A helical surface crowded with charged side chains poses an awkward problem for a binder, which must cover the few exposed hydrophobic groups without burying an unpaired charge or pushing like charges together. The site on the Trichinella transcription and mRNA export factor ENY2 was of this kind, with glutamates and arginines interspersed among leucines and glutamines. All structures and outcomes here came from computational prediction of the interface, and none was confirmed by experiment.

Target sequence: MSNRLTDNIEKRLIETGERERLTELLRSLLRSSNWAEKVREECLKIIKRDGIDGITVETVVTEILPTARRLVPESIKRQLLEQLQQFCEEETE

Starting nanobody (VHH): QVQLQESGGGLVQAGGSLRLSCAASGNISLGNEAGWYRQAPGKEREFVAAIESNGLLLYADSVKGRFTISRDNAKNTVYLQMNSLKPEDTAVYYCASNFNKYWGQGTQVTVSS

Residues were numbered sequentially along each chain, without an antibody numbering scheme.

The first mutant, L56->G, removed a CDR2 side chain that only grazed target L25, S28 and L29. It ranked worse than the starting design and could not be placed on the target with confidence. Even that light hydrophobic contact may have been useful, or glycine may have made the loop too flexible.

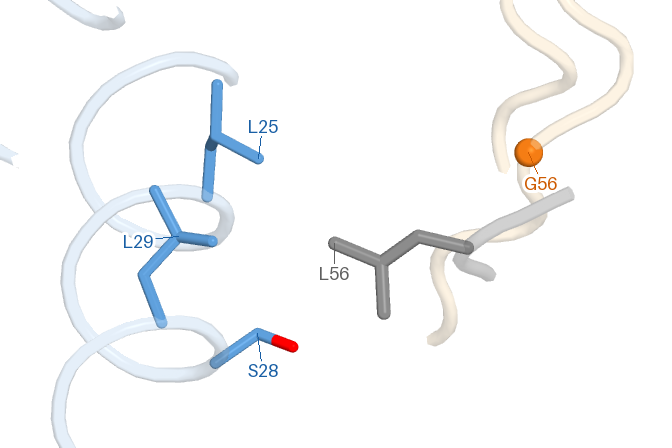
L56->G beside target L25, S28 and L29, with the old side chain in gray, the new residue in orange and target residues in blue. Dashes in these pictures mark polar contacts in a single prediction; the discussion ignores those that don't recur across predictions.

Two CDR3 substitutions, F99->Y and K101->R, were made together. Binder F99 had packed against target Q83 and Q86, while K101 lay against target E90 and formed a salt bridge with E93. The pair was predicted to be deleterious. No reliable complex emerged, and this mutant alone could not separate the effects of the two conservative changes.

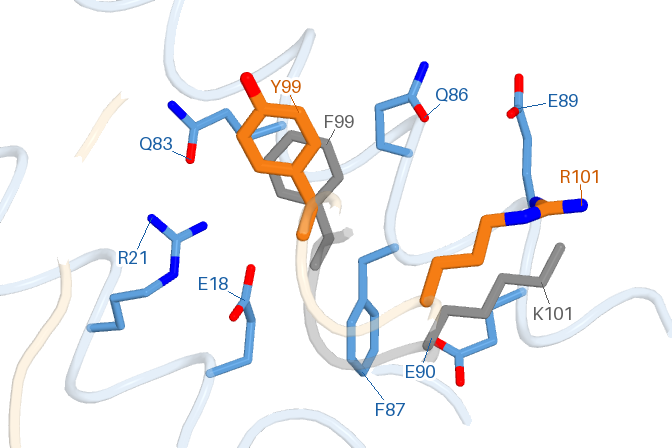
F99->Y and K101->R with target E18, R21, Q83, Q86, F87, E89 and E90.

K101->R was then made alone, replacing the lysine that met target E90 and E93. Predicted binding was reduced, and the binding mode became uncertain. Since the positive charge was retained, the broad, flat guanidinium group may have fitted these glutamates less well than lysine's compact amine.

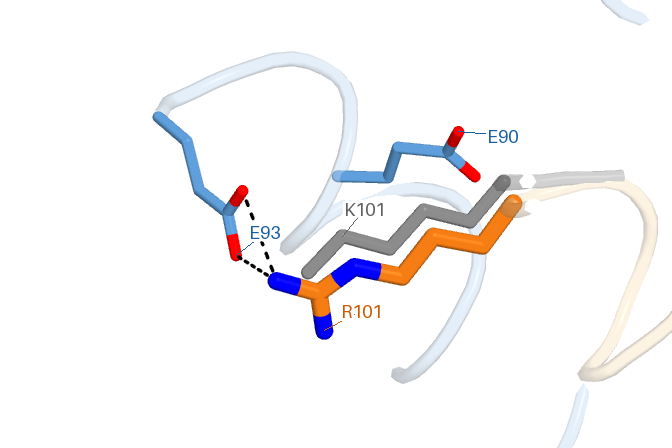
K101->R beside target E90 and E93.

L56->W put the largest aromatic side chain where leucine had brushed target L25, S28 and L29. The result was a predicted loss. With no dependable pose, the cause was unclear, although the indole may have been too bulky for this stretch of helix.

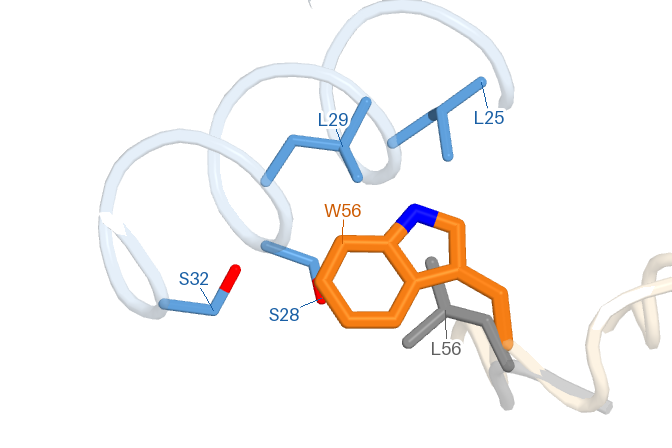
L56->W, laid onto the earlier design's pose, with target L25, S28, L29 and S32.

In CDR2, Y59->D replaced a tyrosine that made marginal contact with target E24. The substitution was computed to be unfavorable and left the nanobody's position unresolved. A carboxylate could have added repulsion near target E24, which already had binder D61 close by. Losing the ring might also have disturbed the nanobody's own packing.

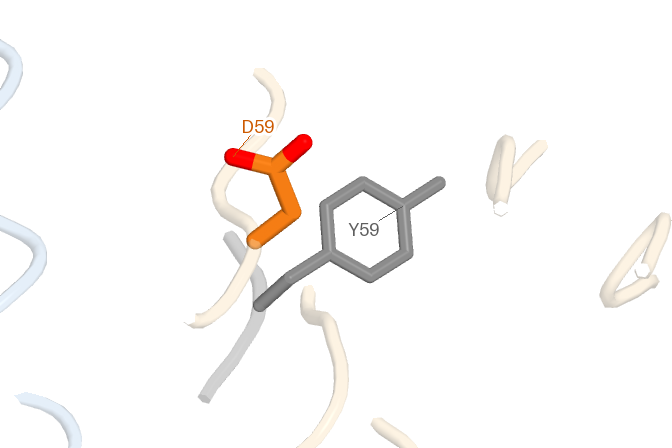
Y59->D, with no target residue near enough to be drawn.

The next mutant combined N100->D with K101->Q in CDR3. Binder N100 had hydrogen bonded to target E18, and K101 had paired with target E93 while resting on E90. It ranked worse, and its contacts could not be assigned. Together the changes removed a positive charge and added a negative one opposite several glutamates, a plausible electrostatic penalty that could not be traced to either alone.

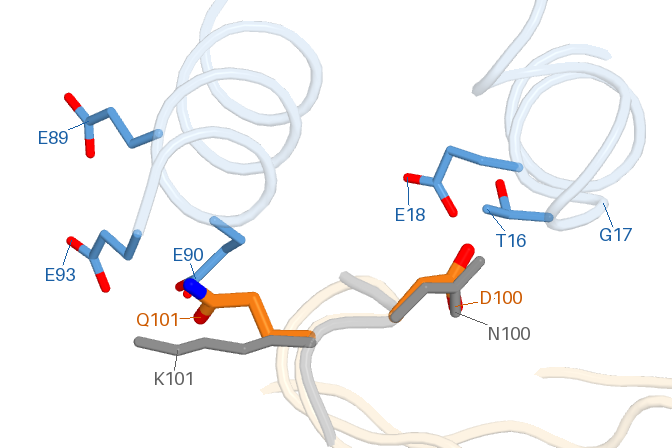
N100->D and K101->Q, overlaid on the earlier pose, with target T16, G17, E18, E89, E90 and E93.

F99->V exchanged the ring that lay against target Q83 and Q86 for a small, branched side chain. Predicted binding was reduced, with no trustworthy arrangement of the two chains. Hydrophobicity alone was apparently insufficient here, perhaps because valine could not reach the glutamines.

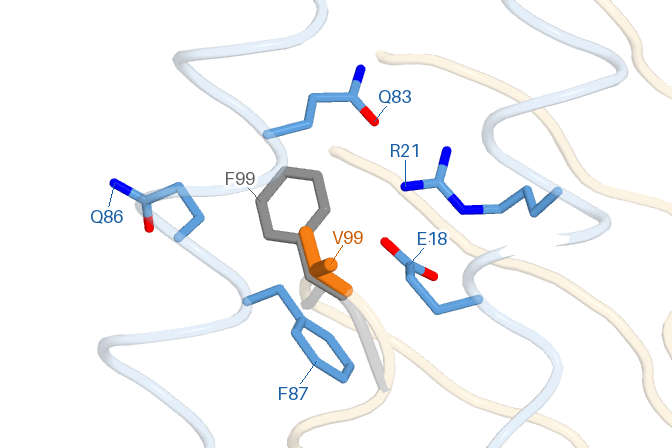
F99->V, superposed on the earlier pose, with target E18, R21, Q83, Q86 and F87.

With L56->Q, a polar amide took the place of the leucine at the edge of target L25, S28 and L29. This was predicted to be deleterious, and the complex was poorly defined. Taken with glycine and tryptophan, the result suggested that both polarity and size mattered beside the target's leucines.

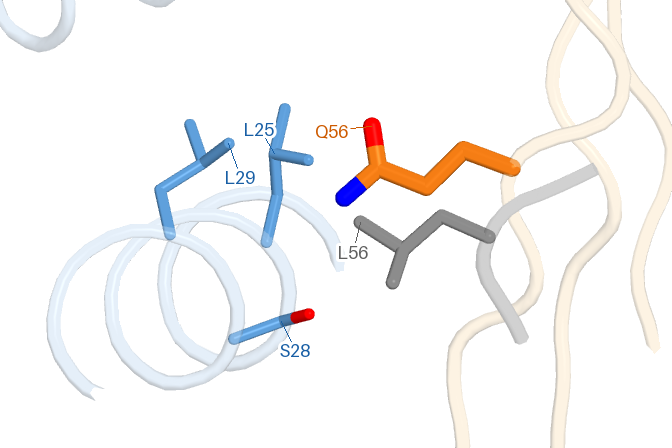
L56->Q near target L25, S28 and L29.

E52->H was paired with K101->R. In CDR2, E52 had formed a salt bridge with target R21, packed against L25 and hydrogen bonded to Q83, while binder K101 had engaged target E90 and E93. The combination gave a predicted loss and no credible pose. A mostly neutral histidine would be a poor substitute in the salt bridge, but K101->R had been unfavorable alone, so the histidine's share remained unknown.

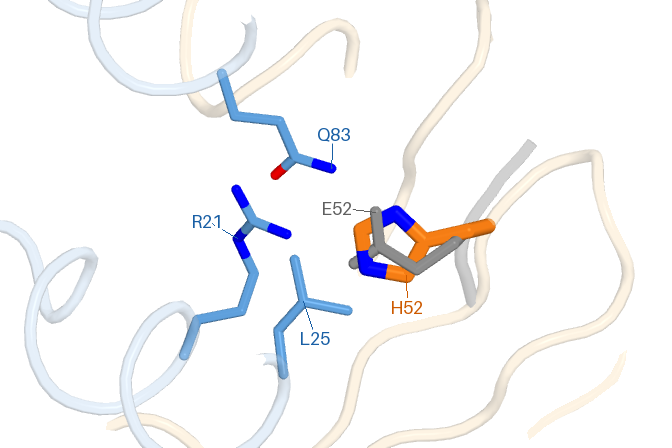
E52->H, laid onto the earlier pose, with target R21, L25 and Q83.

On its own, F99->Y added only a hydroxyl to the ring that contacted target Q83 and Q86. The mutant ranked worse and was not confidently positioned. The hydroxyl may have lacked room or a hydrogen bonding partner, but there were no contacts to confirm this.

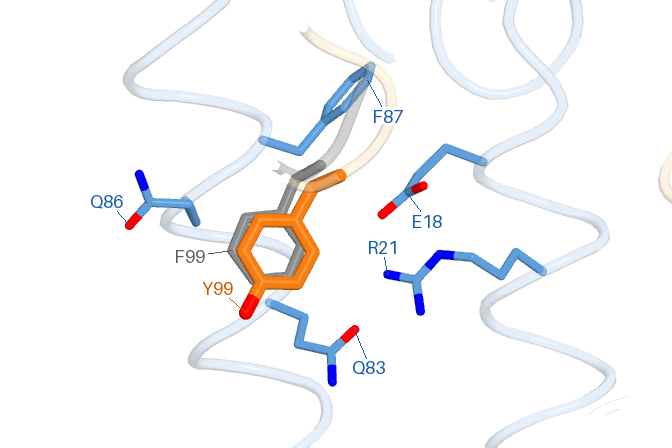
F99->Y among target E18, R21, Q83, Q86 and F87.

L58->N altered the CDR2 leucine that rested on target E24 and L25. It was computed to be unfavorable, with no well-defined binding mode. Asparagine is close to leucine in size but polar, so it probably gave up hydrophobic cover of target L25 and the aliphatic part of E24. The starting sequence remained the best design so far.

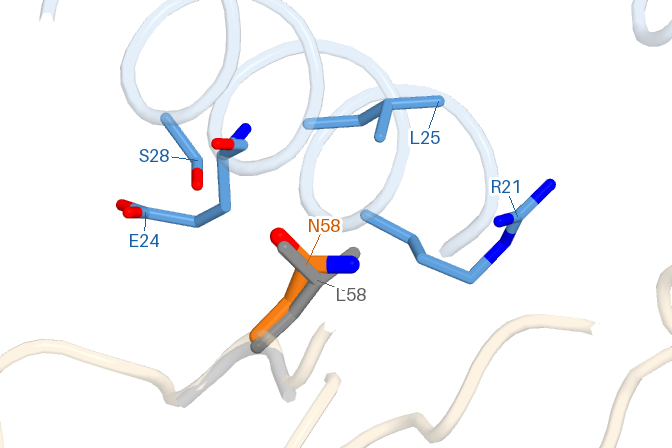
L58->N, overlaid on the earlier pose, with target R21, E24, L25 and S28.

In CDR1, E33->Q neutralized a glutamate that had packed against target R21 and formed a salt bridge with it. Predicted binding was improved, and this mutant became the best design so far. Q33 only skimmed the arginine, but binder Y37 gained packing and a hydrogen bond with target E18, and binder L56 settled against target L29. Binder A50 lost its packing on target R21, and binder E52 lost its contacts with target L25 and Q83 while keeping its salt bridge. One acidic partner may have been enough for the arginine, with the second costing more to bury than it returned.

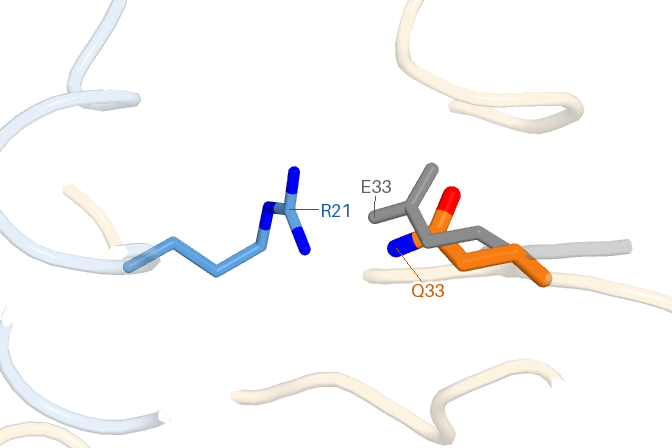
E33->Q beside target R21.

With Q33 carried forward, A50->Q enlarged a CDR2 residue that now made only faint contact with target R21. The predicted loss was large, and no reliable pose remained. Alanine probably left room for the arginine between binder F47 and E52, space that a glutamine would crowd.

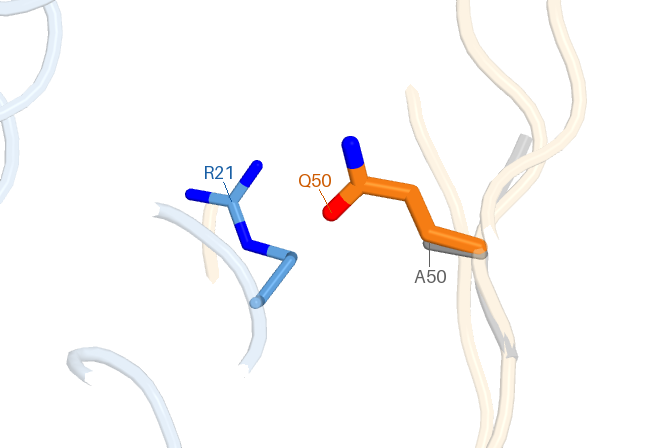
A50->Q, superposed on the earlier pose, with target R21.

E52->D shortened by one methylene the side chain that held the remaining salt bridge to target R21. This mutant ranked far worse, and its placement was uncertain. Because the charge was unchanged, reach and geometry were the likely issue: aspartate may have been too short to meet the arginine without straining neighboring contacts.

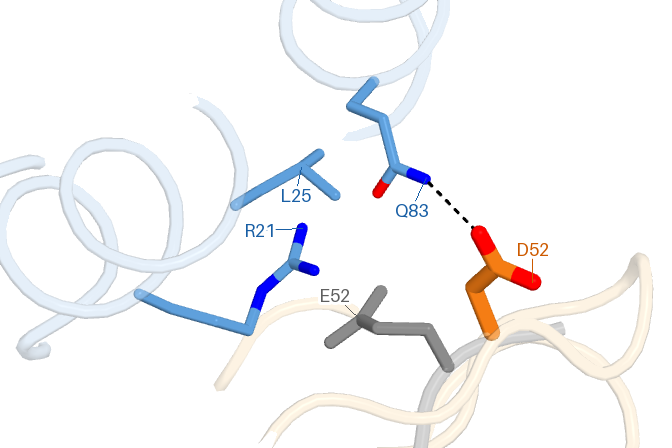
E52->D with target R21, L25 and Q83.

N100->R introduced a long, cationic side chain where asparagine had hydrogen bonded to target E18. The substitution was predicted to be beneficial and joined Q33 in the best design so far. R100 formed salt bridges with target E18 and E90 and packed against E18 and F87. Elsewhere, binder D61 gained a backbone hydrogen bond with target E20, while binder K64 came near the like charge of target R27. Arginine's length and charge probably helped by linking acidic groups on two separate helical segments.

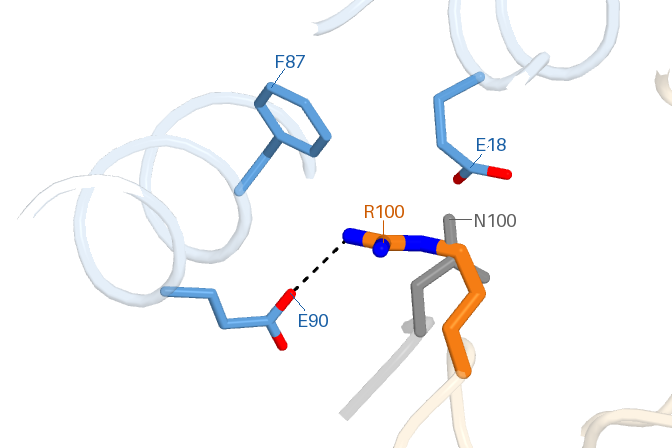
N100->R with target E18, F87 and E90.

Y59->R and R100->D were then combined. The tyrosine had lightly touched target E24, and the arginine had bridged target E18 and E90 while lying against F87. Predicted binding was greatly reduced, and no dependable complex was obtained. Aspartate between two glutamates would be expected to turn attraction into repulsion, although the change at binder position 59 could also have contributed.

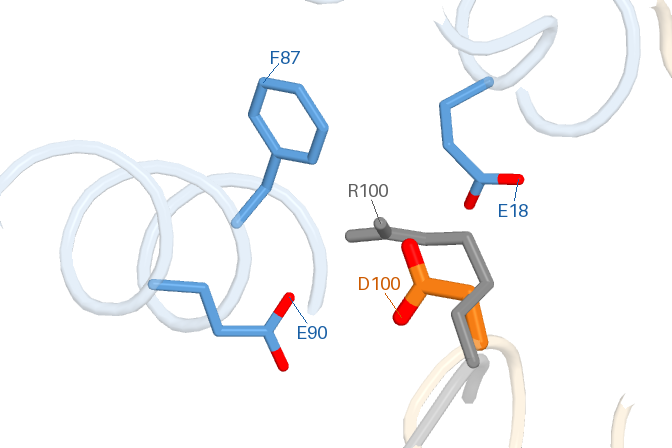
R100->D, laid onto the earlier pose, with target E18, F87 and E90.

Another double mutant carried E52->Q and L58->Y, changing both the salt bridge partner of target R21 and the leucine against target E24 and L25. It was computed to be strongly unfavorable, and its interface could not be resolved. Glutamine kept the length but removed the charge facing the arginine, and tyrosine may have crowded the helix. Either could have accounted for the loss.

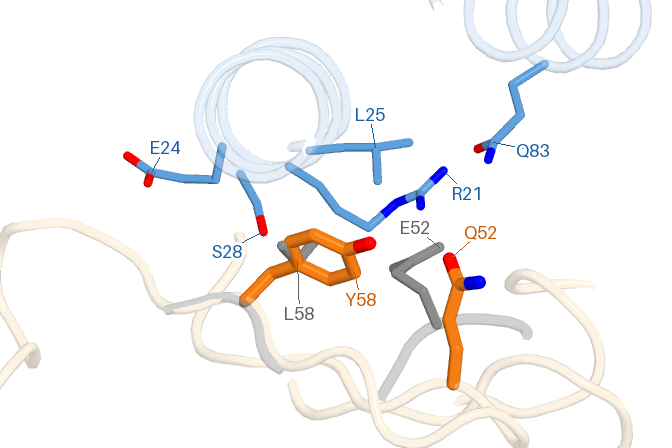
L58->Y and E52->Q, overlaid on the earlier pose, with target R21, E24, L25, S28 and Q83.

L56->Y and R100->Y placed tyrosines in CDR2 and CDR3. The leucine had packed against target L29, and the arginine had contacted target E18, F87 and E90. The mutant ranked worse. Y56 lay against target S28 and L29 and hydrogen bonded to S32, whereas Y100 kept only packing on target E18. Binder F99 regained contact with target Q86, but binder F47 lost its packing on target G17, and binder D61 its backbone hydrogen bond with target E20. The missing salt bridges plausibly outweighed any benefit at position 56.

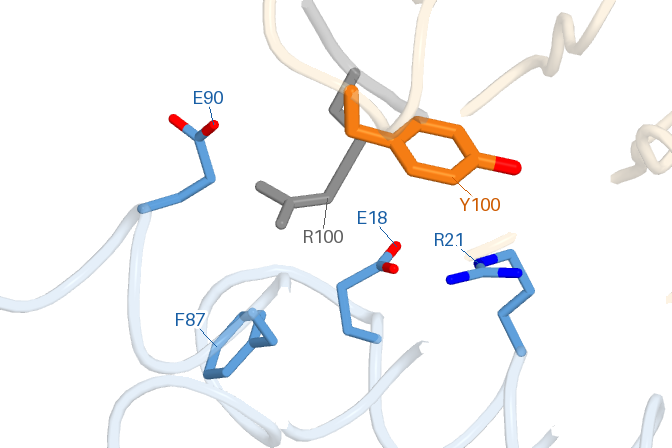
R100->Y with target E18, R21, F87 and E90.

L56->F was combined with F99->Q, replacing the leucine on target L29 and the phenylalanine that by then packed only against target Q83. The pair gave a predicted gain and was retained. F56 spread across target S28, L29 and S32, while Q99 merely brushed target Q86 and E90. Binder R45 gained packing on target T16, and binder R100 lost its packing on target F87 and came near the like charge of target R21. Broader coverage by the phenyl ring was a reasonable explanation, but neither substitution was tested alone.

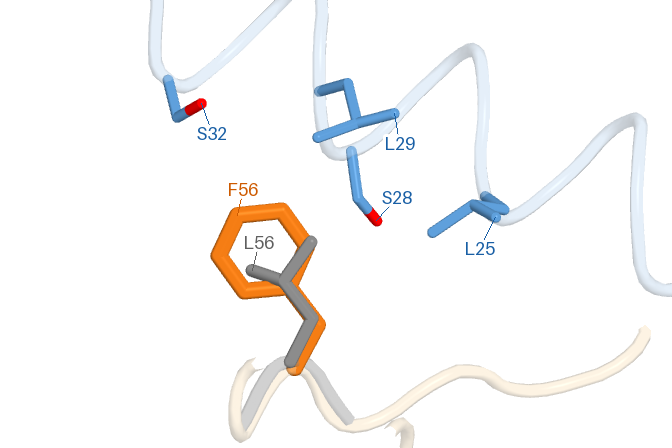
L56->F with target L25, S28, L29 and S32.

That mutant was the best design overall, carrying E33->Q, L56->F, F99->Q and N100->R. It ranked far better than the start, and its interface was predicted with moderate confidence.

Final sequence: QVQLQESGGGLVQAGGSLRLSCAASGNISLGNQAGWYRQAPGKEREFVAAIESNGFLLYADSVKGRFTISRDNAKNTVYLQMNSLKPEDTAVYYCASNQRKYWGQGTQVTVSS

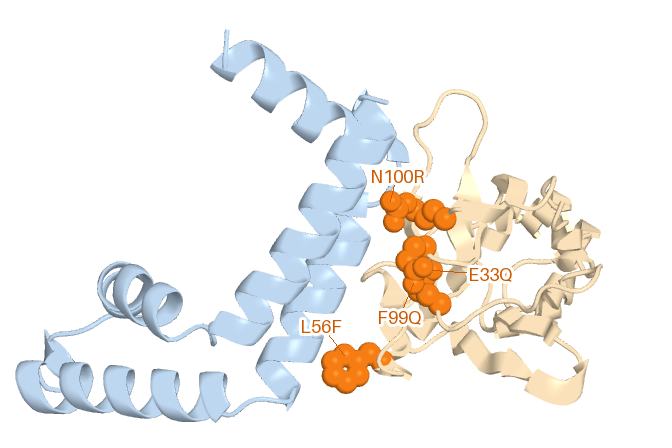
The whole final complex, with the target in pale blue, the binder in pale orange and the side chains that differ from the start as orange spheres.

The predictions favored a binder that met target R21 with a single, full-length glutamate at position 52, a neutral glutamine at 33 and a small alanine at 50. They favored arginine at binder position 100 to span target E18 and E90, and lysine over arginine at 101, although that lysine was not among the main contacts of the final interface. Along the target helix from E24 to S32, the preferred binder residues were hydrophobic: leucine at 58, and leucine or phenylalanine at 56, with phenylalanine supported only in combination with glutamine at 99.

The untested framework carried much of the remaining modelled interface. Binder Y37 hydrogen bonded to target E18, binder R45 held target E15 and T16, and binder F47 covered target G17, E20 and R21. Binder D61 and K64 formed salt bridges with target R27 and E24, respectively.

Among single changes to the binder, the predictions argued most strongly against shortening E52 or enlarging A50 to glutamine. They also disfavored glycine, glutamine or tryptophan at 56, asparagine at 58, valine or tyrosine at 99, and every mutant that placed an aspartate at 59 or 100, near the target's glutamates. Similar chemistry did not make a substitution safe, since this surface appeared to select for the reach and shape of a side chain as well as its charge.